# Mutating an antibody against a Bacillus SH3 domain-containing protein

The target is an SH3 domain-containing protein from an unclassified Bacillus, possibly just one domain of it.

Target sequence: MKKDVITKAGTINLGYSTASLGNGKYSVVMAATDTSKNRSSVTTTFVVKKVVKPKMGKVTVSRLNVRATTSTKSKVISTLKKNQSVTIVSTKGSWKKIKFGKATGYVSSKYIK

Starting antibody Fv, numbered sequentially along each chain: VH: QVQLVQSGAEVKKPGSSVKVSCKASGGSISGTEISWVRQAPGQGLEWMGWINPYAGITNYAQKFQGRVIITADESSNTAYMELNSLKSEDTAVYYCAKGSDREPDSDDDRGYYPIDIWGQGTMVTVSS VL: DIVLTQTPLSLPVSLGDQASISCRSSQSLLDDYGDTELHWYLQKPGQSPKLLIYKVSNRFSGVPDRFSGSGSGTDFTLKISRVEAEDLGVYFCSQDNADNPPTFGAGTKLELK

Computed backbone of the complex, before any changes:
């Protein structure tokens, strides 16, 4: 809870961070007391909804095999071209699980940056 | 081996559209991209675009952007190229082409699939 | 777009001759990873193109060893050590270098004198 002295009517910006808040609906109650001891308050609600941003990667070789599993012995299910952008879903050792268009698969981490 | 069989010749009026089919047999259209390449009479080859059938991603040559639509239907093992707003200079043989499903060099996971499979071509004649 | 310039455009030969076809690129085809996607095709009248040589110097399956490819950077050559009747037709170079649309040379017609 923070208290400020305001000597003029107008807009104030308190600049509170929401970074430590979990997802959910919150209320901010601002209460003011004037020099005649009159109180007023205003409640504003907001929603914290932290968006997980997709990690993007680009292919760094002319062609890159996309595999069904995390093994060079597994079936090549597709290929990618240099500079093709993919969504990195996860990284497991030397492999990245990627999404590209409507499809998913595994690629060597060596050739994605 | 994989073969690409295209739909038959077509005669079209200027301003109309054409849709050429390309059916794979002896193998799947998936795995490697399918390109469309055309050849005007007595002229060289011109790349139009490609589709990755597995991912549904397309890439079109700038010259054809907005006029060409490339699609694929894995259930029928068939790719399609539609060219809209036809002009007389669109008179050409239209090819579908793809790389075979070959394993790359075993020393690393960099793939290479040269275009080595071509359809028989589809003649499209645009005349008024 | 990368322009491929073939010379000569017409190459009259006798059977048994050596033939040499040049393809010059408007910019280097060597990418940052040492790959050069320069390919050679033969198209006979009324037929689709057929792959002969891929990545400069690699003979495609079933291509006789009288065909060889060489070059680097911007200058590439296809050689036929002893021309046979089945070798007649139009030869195209092509490039599929990353970040550029694929392009083709104008063709070289190999024909009898």
């Amino acid at each position: 809870m923070k208290k400020d002295v305001i000597t003029k009517a107008g807009t104030i910006n308190l600049g509170y961070s929401t970074a430590s808040l979990g997802n959910g609906k919150y209320s901010v109650v601002m209460a003011a007391t004037d020099t005649s001891k009159n109180r007023s308050s205003v409640t504003t609600t907001f929603v914290v909804k932290k968006v997980v941003k997709p990690k993007m990667g680009k292919v760094t070789v002319s062609r890159l095999n996309v595999r069904a599993t995390t093994s060079t012995k597994s079936k090549v299910i597709s290929t990618l071209k240099k500079n093709q952008s993919v969504t990195i879903v996860s990284t497991k050792g030397s492999w990245k699980k990627i999404k590209f268009g409507k499809a998913t698969g595994y690629v060597s981490s060596k050739y994605i940056k | 081996q994989v073969q690409l069989v295209q739909s038959g010749a077509e005669v079209k009026k200027p301003g109309s559209s054409v849709k050429v089919s390309c059916k794979a047999s002896g193998g799947s259209i998936s795995g490697t991209e399918i390109s469309w390449v055309r050849q005007a009479p007595g002229q060289g080859l011109e790349w139009m675009g490609w589709i990755n059938p597995y991912a549904g991603i397309t890439n079109y040559a700038q010259k054809f952007q907005g006029r060409v639509i490339i699609t694929a239907d894995e259930s029928s093992n068939t790719a399609y190229m539609e060219l809209n707003s036809l002009k007389s200079e669109d008179t050409a043989v239209y090819y579908c082409a793809k790389g075979s499903d070959r394993e790359p060099d075993s020393d690393d996971d960099r793939g290479y699939y040269p275009i080595d499979i071509w359809g028989q071509g589809t003649m499209v004649t645009v005349s008024s | 777009d990368i322009v491929l310039t073939q010379t000569p455009l017409s190459l009259p030969v006798s059977l048994g001759d050596q033939a040499s076809i040049s393809c010059r690129s408007s910019q280097s085809l060597l990418d940052d990873y040492g790959d050069t996607e320069l390919h050679w095709y033969l198209q006979k009248p009324g037929q689709s193109p057929k792959l002969l040589i891929y990545k400069v110097s690699n003979r495609f399956s079933g291509v006789p060893d009288r065909f060889s490819g060489s070059g680097s950077g911007t200058d590439f050559t296809l050689k036929i050590s002893r021309v046979e009747a089945e070798d007649l037709g139009v030869y195209f170079c092509s490039q599929d270098n990353a970040d550029n649309p694929p392009t083709f040379g104008a063709g070289t017609k190999l024909e009898l004198k």

All structures and binding effects here were computed, and none were measured.

## Heavy Asn52Asp

Predicted binding under heavy Asn52Asp was greatly improved, and this variant became the baseline. In CDR-H2, both side chains hydrogen bonded to Ser78, on a target strand. Heavy Gly31 gained a backbone hydrogen bond with target Ile77, while heavy Tyr54 lost its packing against target Phe100. A carboxylate may be a stronger acceptor for the serine hydroxyl, and its charge may suit this lysine-rich target.

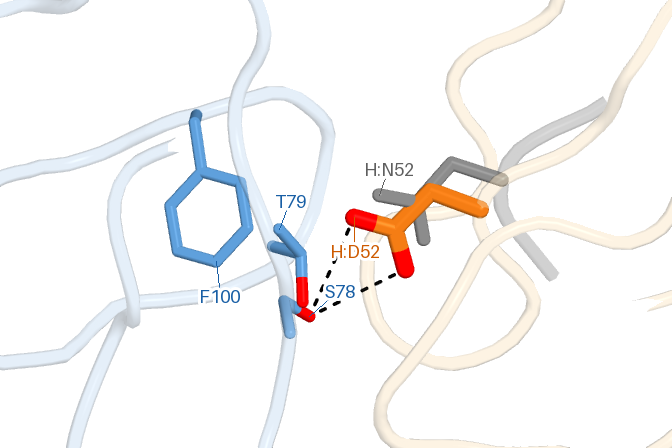
Heavy Asn52Asp near target Ser78, Thr79 and Phe100, with the old side chain gray, the new one orange and target residues blue. Each close-up shows one of several predicted models, with close polar atoms joined by dashes; only those that persist from model to model count as bonds in the text.

## Heavy Gly56Asp + Ile57Met + Asp108Pro

For this variant, modelled binding persisted essentially unchanged, so the baseline stayed. In CDR-H2, Asp56 packed against target Lys102, which glycine had only grazed, and Met57 covered target Phe100 and Gly101 as isoleucine had. In CDR-H3, Pro108 traded packing on target Tyr111 for contact with Thr72 and backbone hydrogen bonds to Asn65 and Arg67. Heavy Asp109 lost its salt bridge to target Arg67, so gains and losses may have cancelled.

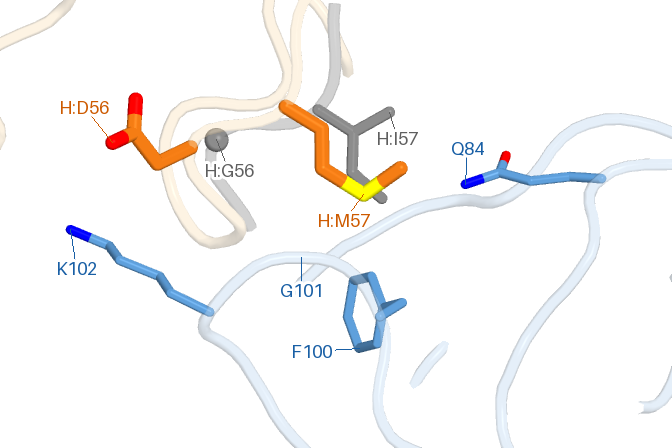
Heavy Ile57Met and Gly56Asp near target Phe100, Gly101 and Lys102.

## Heavy Tyr54Phe

Heavy Tyr54Phe was predicted to bind far more loosely than the baseline and was dropped. Both rings packed against target Ile77 and Ala103, although heavy Tyr113 lost its contacts with target Asn65 and Thr79. The tyrosine hydroxyl evidently mattered, but the local contacts did not show why.

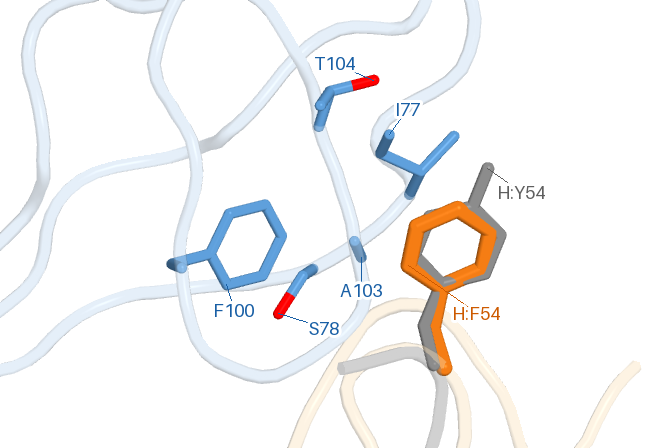
Heavy Tyr54Phe near target Ile77, Phe100 and Ala103.

## Heavy Asp52Ile + Ile57Lys + light Tyr33Asp

This variant's predicted affinity decreased sharply, and it was discarded. It could not be placed reliably on the target, leaving only the old contacts to go on. Heavy Ile52 had no side-chain acceptor for target Ser78, and heavy Lys57 brought charge to the packing site at target Phe100. In CDR-L1, Asp33 removed a ring that had rested on target Thr60 and Val61. Any of these could have hurt.

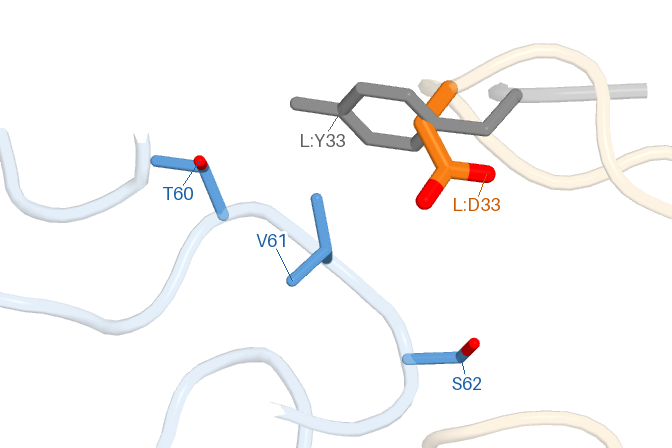
Light Tyr33Asp near target Thr60, Val61 and Ser62.

## Heavy Asp52Ala + Ile57Val + Asp108Ala

Computationally, this binder compared very unfavorably with the baseline and was rejected. No dependable binding geometry emerged. All three side chains shrank where they had met the target: position 52 at Ser78, 57 at Phe100 and Gly101, and 108 at Tyr111. Losing Asp52 was a plausible cause, though it was not isolated here.

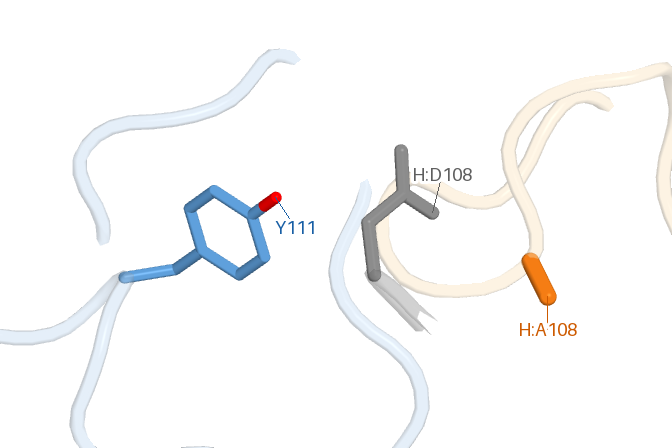
Heavy Asp108Ala near target Tyr111, with the variant laid onto the earlier design's pose.

## Heavy Ile57Pro + Gly111Asn

Predicted binding under this pair was severely impaired, and neither mutation was kept. The modelled complex was too uncertain to interpret. Proline may have distorted CDR-H2 beside target Phe100. In CDR-H3, Gly111 had bonded backbone to backbone with target Arg63, a close approach that might leave little room for a side chain.

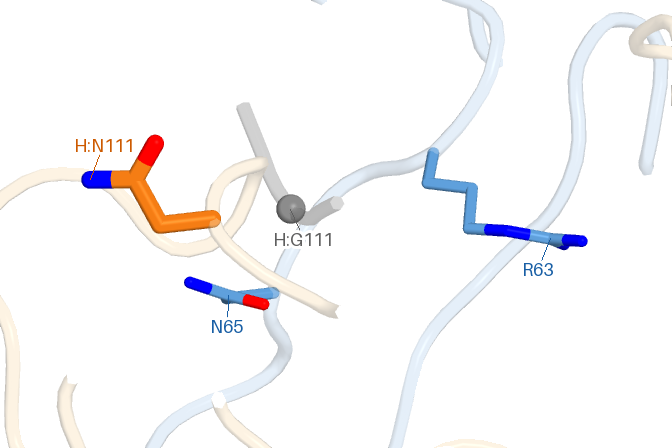
Heavy Gly111Asn near target Arg63 and Asn65, with the variant laid onto the earlier design's pose.

## Heavy Gly56Asp + Asp101Pro

For this variant, computed binding improved, making it the new baseline. Asp56 again packed against Lys102, in a target loop. Position 101, in CDR-H3, made no lasting target contact as either residue. Heavy Asp109 picked up packing on target Thr72, while heavy Tyr113 lost it on Thr79. The added surface at 56, a stiffer CDR-H3, or both could have helped.

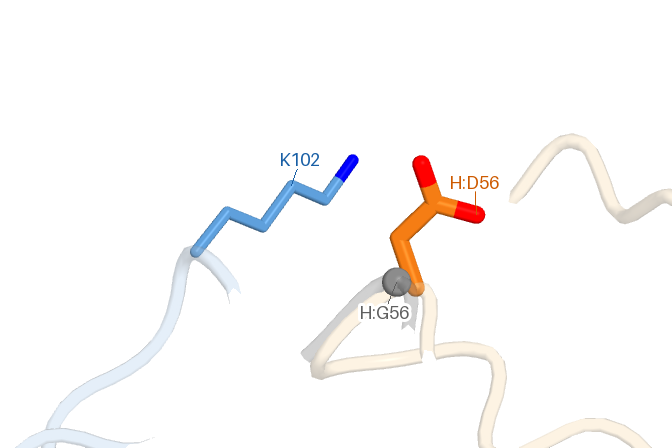
Heavy Gly56Asp beside target Lys102.

## Heavy Asp52Ser

Heavy Asp52Ser came out far looser than the baseline in the prediction, so aspartate stayed. Serine still hydrogen bonded to target Ser78, but the surroundings shifted. Heavy Gly31 lost a bond to target Thr79 and gained one with Ser78, and heavy Glu33 stopped packing on target Lys81. A hydrogen bond alone was apparently insufficient, which pointed to the carboxylate's charge or geometry.

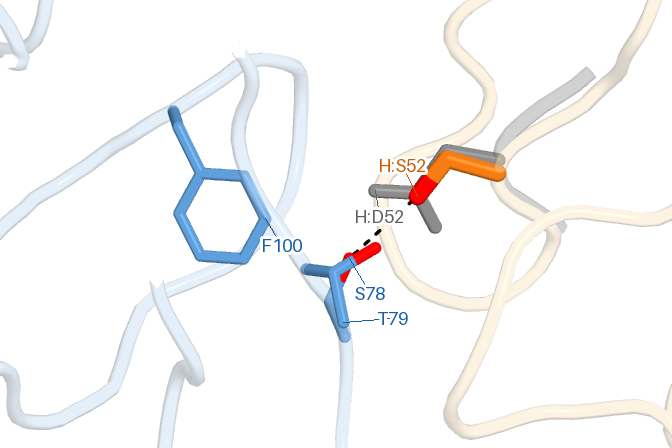
Heavy Asp52Ser near target Ser78, Thr79 and Phe100.

## Heavy Pro104Ser

The Pro104Ser variant's predicted affinity was maintained, and the baseline stood. This CDR-H3 proline had only brushed target Arg67, and serine made no persistent contact, so there was probably little to lose.

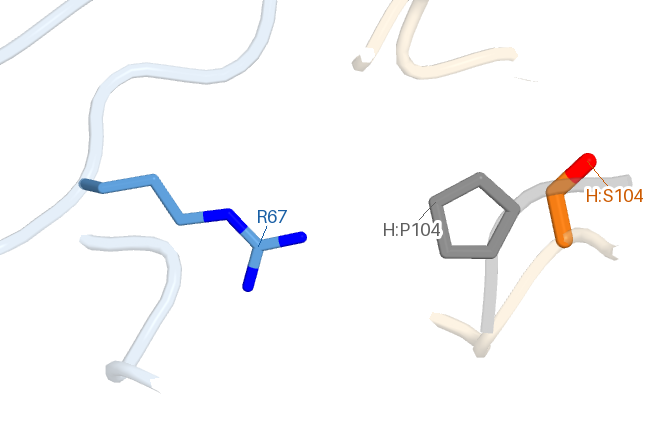
Heavy Pro104Ser near target Arg67.

## Heavy Asp108Pro + Pro114Ala + light Asn58Lys

Computationally, this binder compared favorably with the baseline and replaced it. Pro108 again left target Tyr111, packed on Thr72 and made backbone hydrogen bonds to Asn65 and Arg67. Heavy Asp107 gained a hydrogen bond to target Tyr111, and heavy Asp109 gave up its Arg67 salt bridge while gaining a hydrogen bond to target Ser108.

Neither heavy 114 in CDR-H3 nor light 58 in CDR-L2 held a steady target contact, before or after. Proline may have settled the loop into a useful shape, but it had also appeared in a neutral variant, so the credit belonged to the combination.

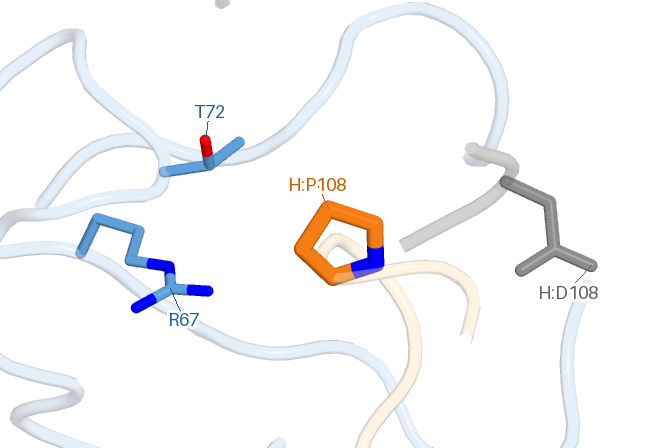
Heavy Asp108Pro near target Arg67 and Thr72, with the old binder laid onto the new pose.

## Heavy Asp56Val

Predicted binding under heavy Asp56Val was preserved, and the baseline kept its aspartate. Valine packed against target Lys102 too, suggesting that this contact did not depend on a negative charge.

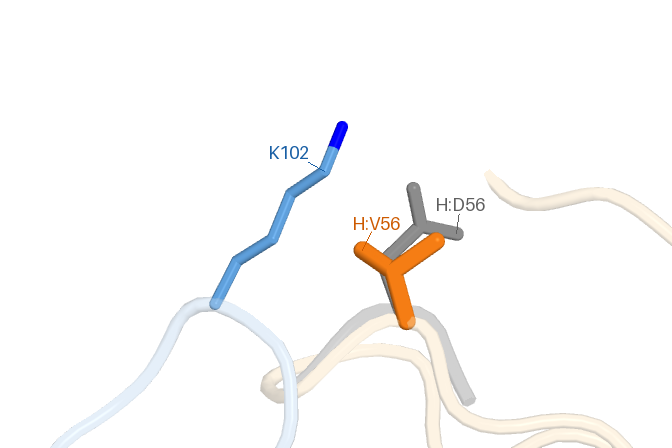
Heavy Asp56Val beside target Lys102.

## Light Glu37Pro + Asp96Thr

For this variant, modelled binding deteriorated, and it was set aside. Glu37 in CDR-L1 and Asp96 in CDR-L3 had both formed salt bridges with target Arg63, and Glu37 had also hydrogen bonded to target Ser62. Neither replacement kept a steady contact. Light Ala98 gained packing on Ser62, which probably could not make up for the lost charge pairing.

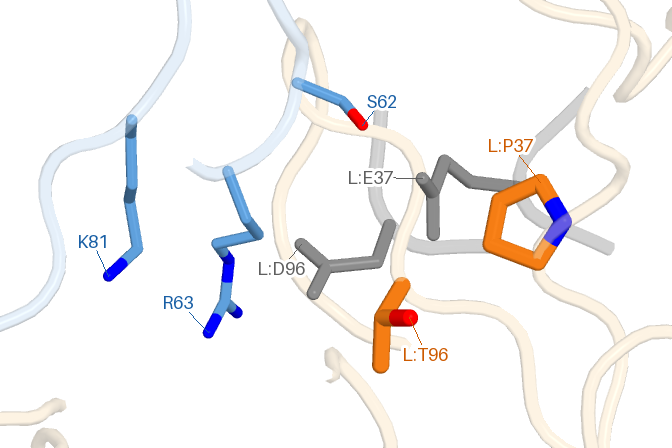
Light Glu37Pro and Asp96Thr near target Ser62, Arg63 and Lys81.

## Heavy Tyr54Glu + Tyr112Phe

This pair was predicted to bind much more loosely than the baseline and was not kept. It yielded no trustworthy pose. Glu54 put a charge where a ring had packed on nonpolar target Ile77 and Ala103. In CDR-H3, Phe112 removed the hydroxyl from a tyrosine that had hydrogen bonded to target Arg63 and packed against it and Thr79. Their effects could not be separated.

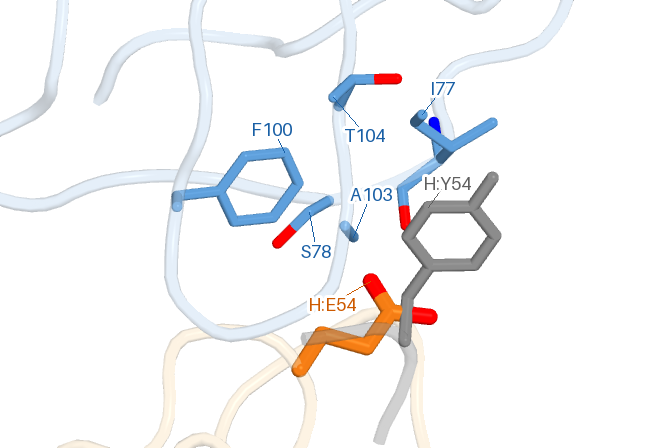
Heavy Tyr54Glu near target Ile77, Phe100 and Ala103.

## Heavy Asp52Ser + Tyr54Phe

This variant's computed affinity decreased steeply, leaving the baseline in place. Ser52 now hardly reached target Ser78, and heavy Gly31 lost its backbone hydrogen bonds with target Ile77 and Thr79. Phe54 added packing on target Phe100, and light Asp96 gained a salt bridge with target Lys81, yet two individually harmful mutations remained harmful together.

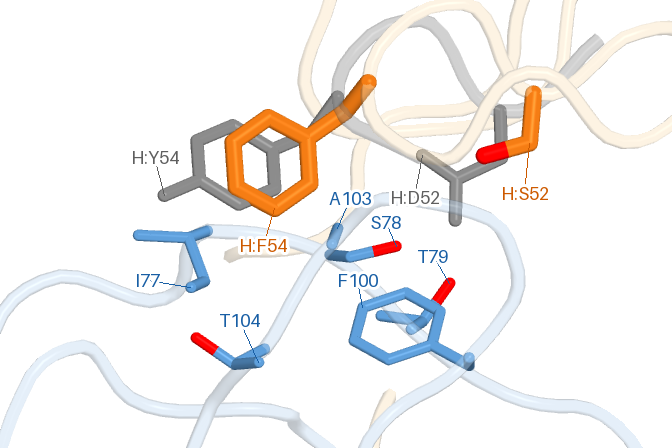
Heavy Tyr54Phe and Asp52Ser near target Ile77, Ser78, Thr79 and Phe100.

## The resulting design

The best design carried heavy Asn52Asp + Gly56Asp + Asp101Pro + Asp108Pro + Pro114Ala + light Asn58Lys. It was predicted to bind far better than the start, with moderate confidence in its interface.

Final sequence: VH: QVQLVQSGAEVKKPGSSVKVSCKASGGSISGTEISWVRQAPGQGLEWMGWIDPYADITNYAQKFQGRVIITADESSNTAYMELNSLKSEDTAVYYCAKGSPREPDSDPDRGYYAIDIWGQGTMVTVSS VL: DIVLTQTPLSLPVSLGDQASISCRSSQSLLDDYGDTELHWYLQKPGQSPKLLIYKVSKRFSGVPDRFSGSGSGTDFTLKISRVEAEDLGVYFCSQDNADNPPTFGAGTKLELK

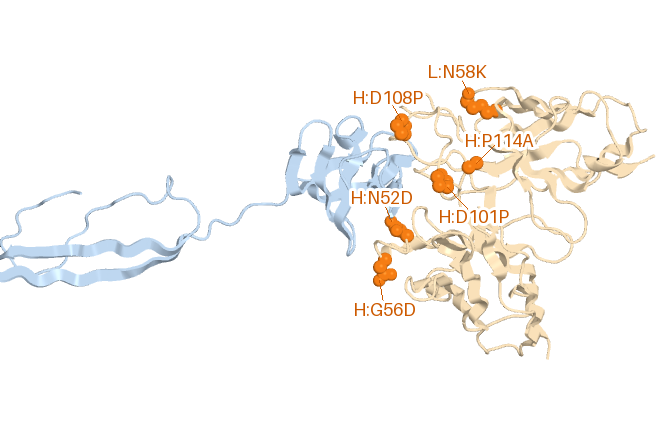
The final complex, with the target pale blue, the binder pale orange and side chains that differ from the start as orange spheres.

## What this target wants

The predictions most clearly favored aspartate at heavy 52, facing target Ser78, and tyrosine at heavy 54, against target Ile77 and Ala103. Even serine at 52 or phenylalanine at 54 was costly. Nearby, heavy 57 appeared to suit a hydrophobic side chain on target Phe100, while heavy 56 accepted aspartate or valine against target Lys102.

Around target Arg63, the predictions favored keeping the acidic pair of light Glu37 and Asp96. Heavy Gly111, heavy Tyr112 and light Tyr33 also looked worth preserving, although each was changed only alongside other residues. Prolines at heavy 101 and 108 were favored within combinations, and heavy 104 tolerated serine.

The changes to avoid, by these predictions, were removing the acids that faced target Ser78 and Arg63 and replacing heavy Tyr54. More tentatively, they also argued against charge or proline at heavy 57.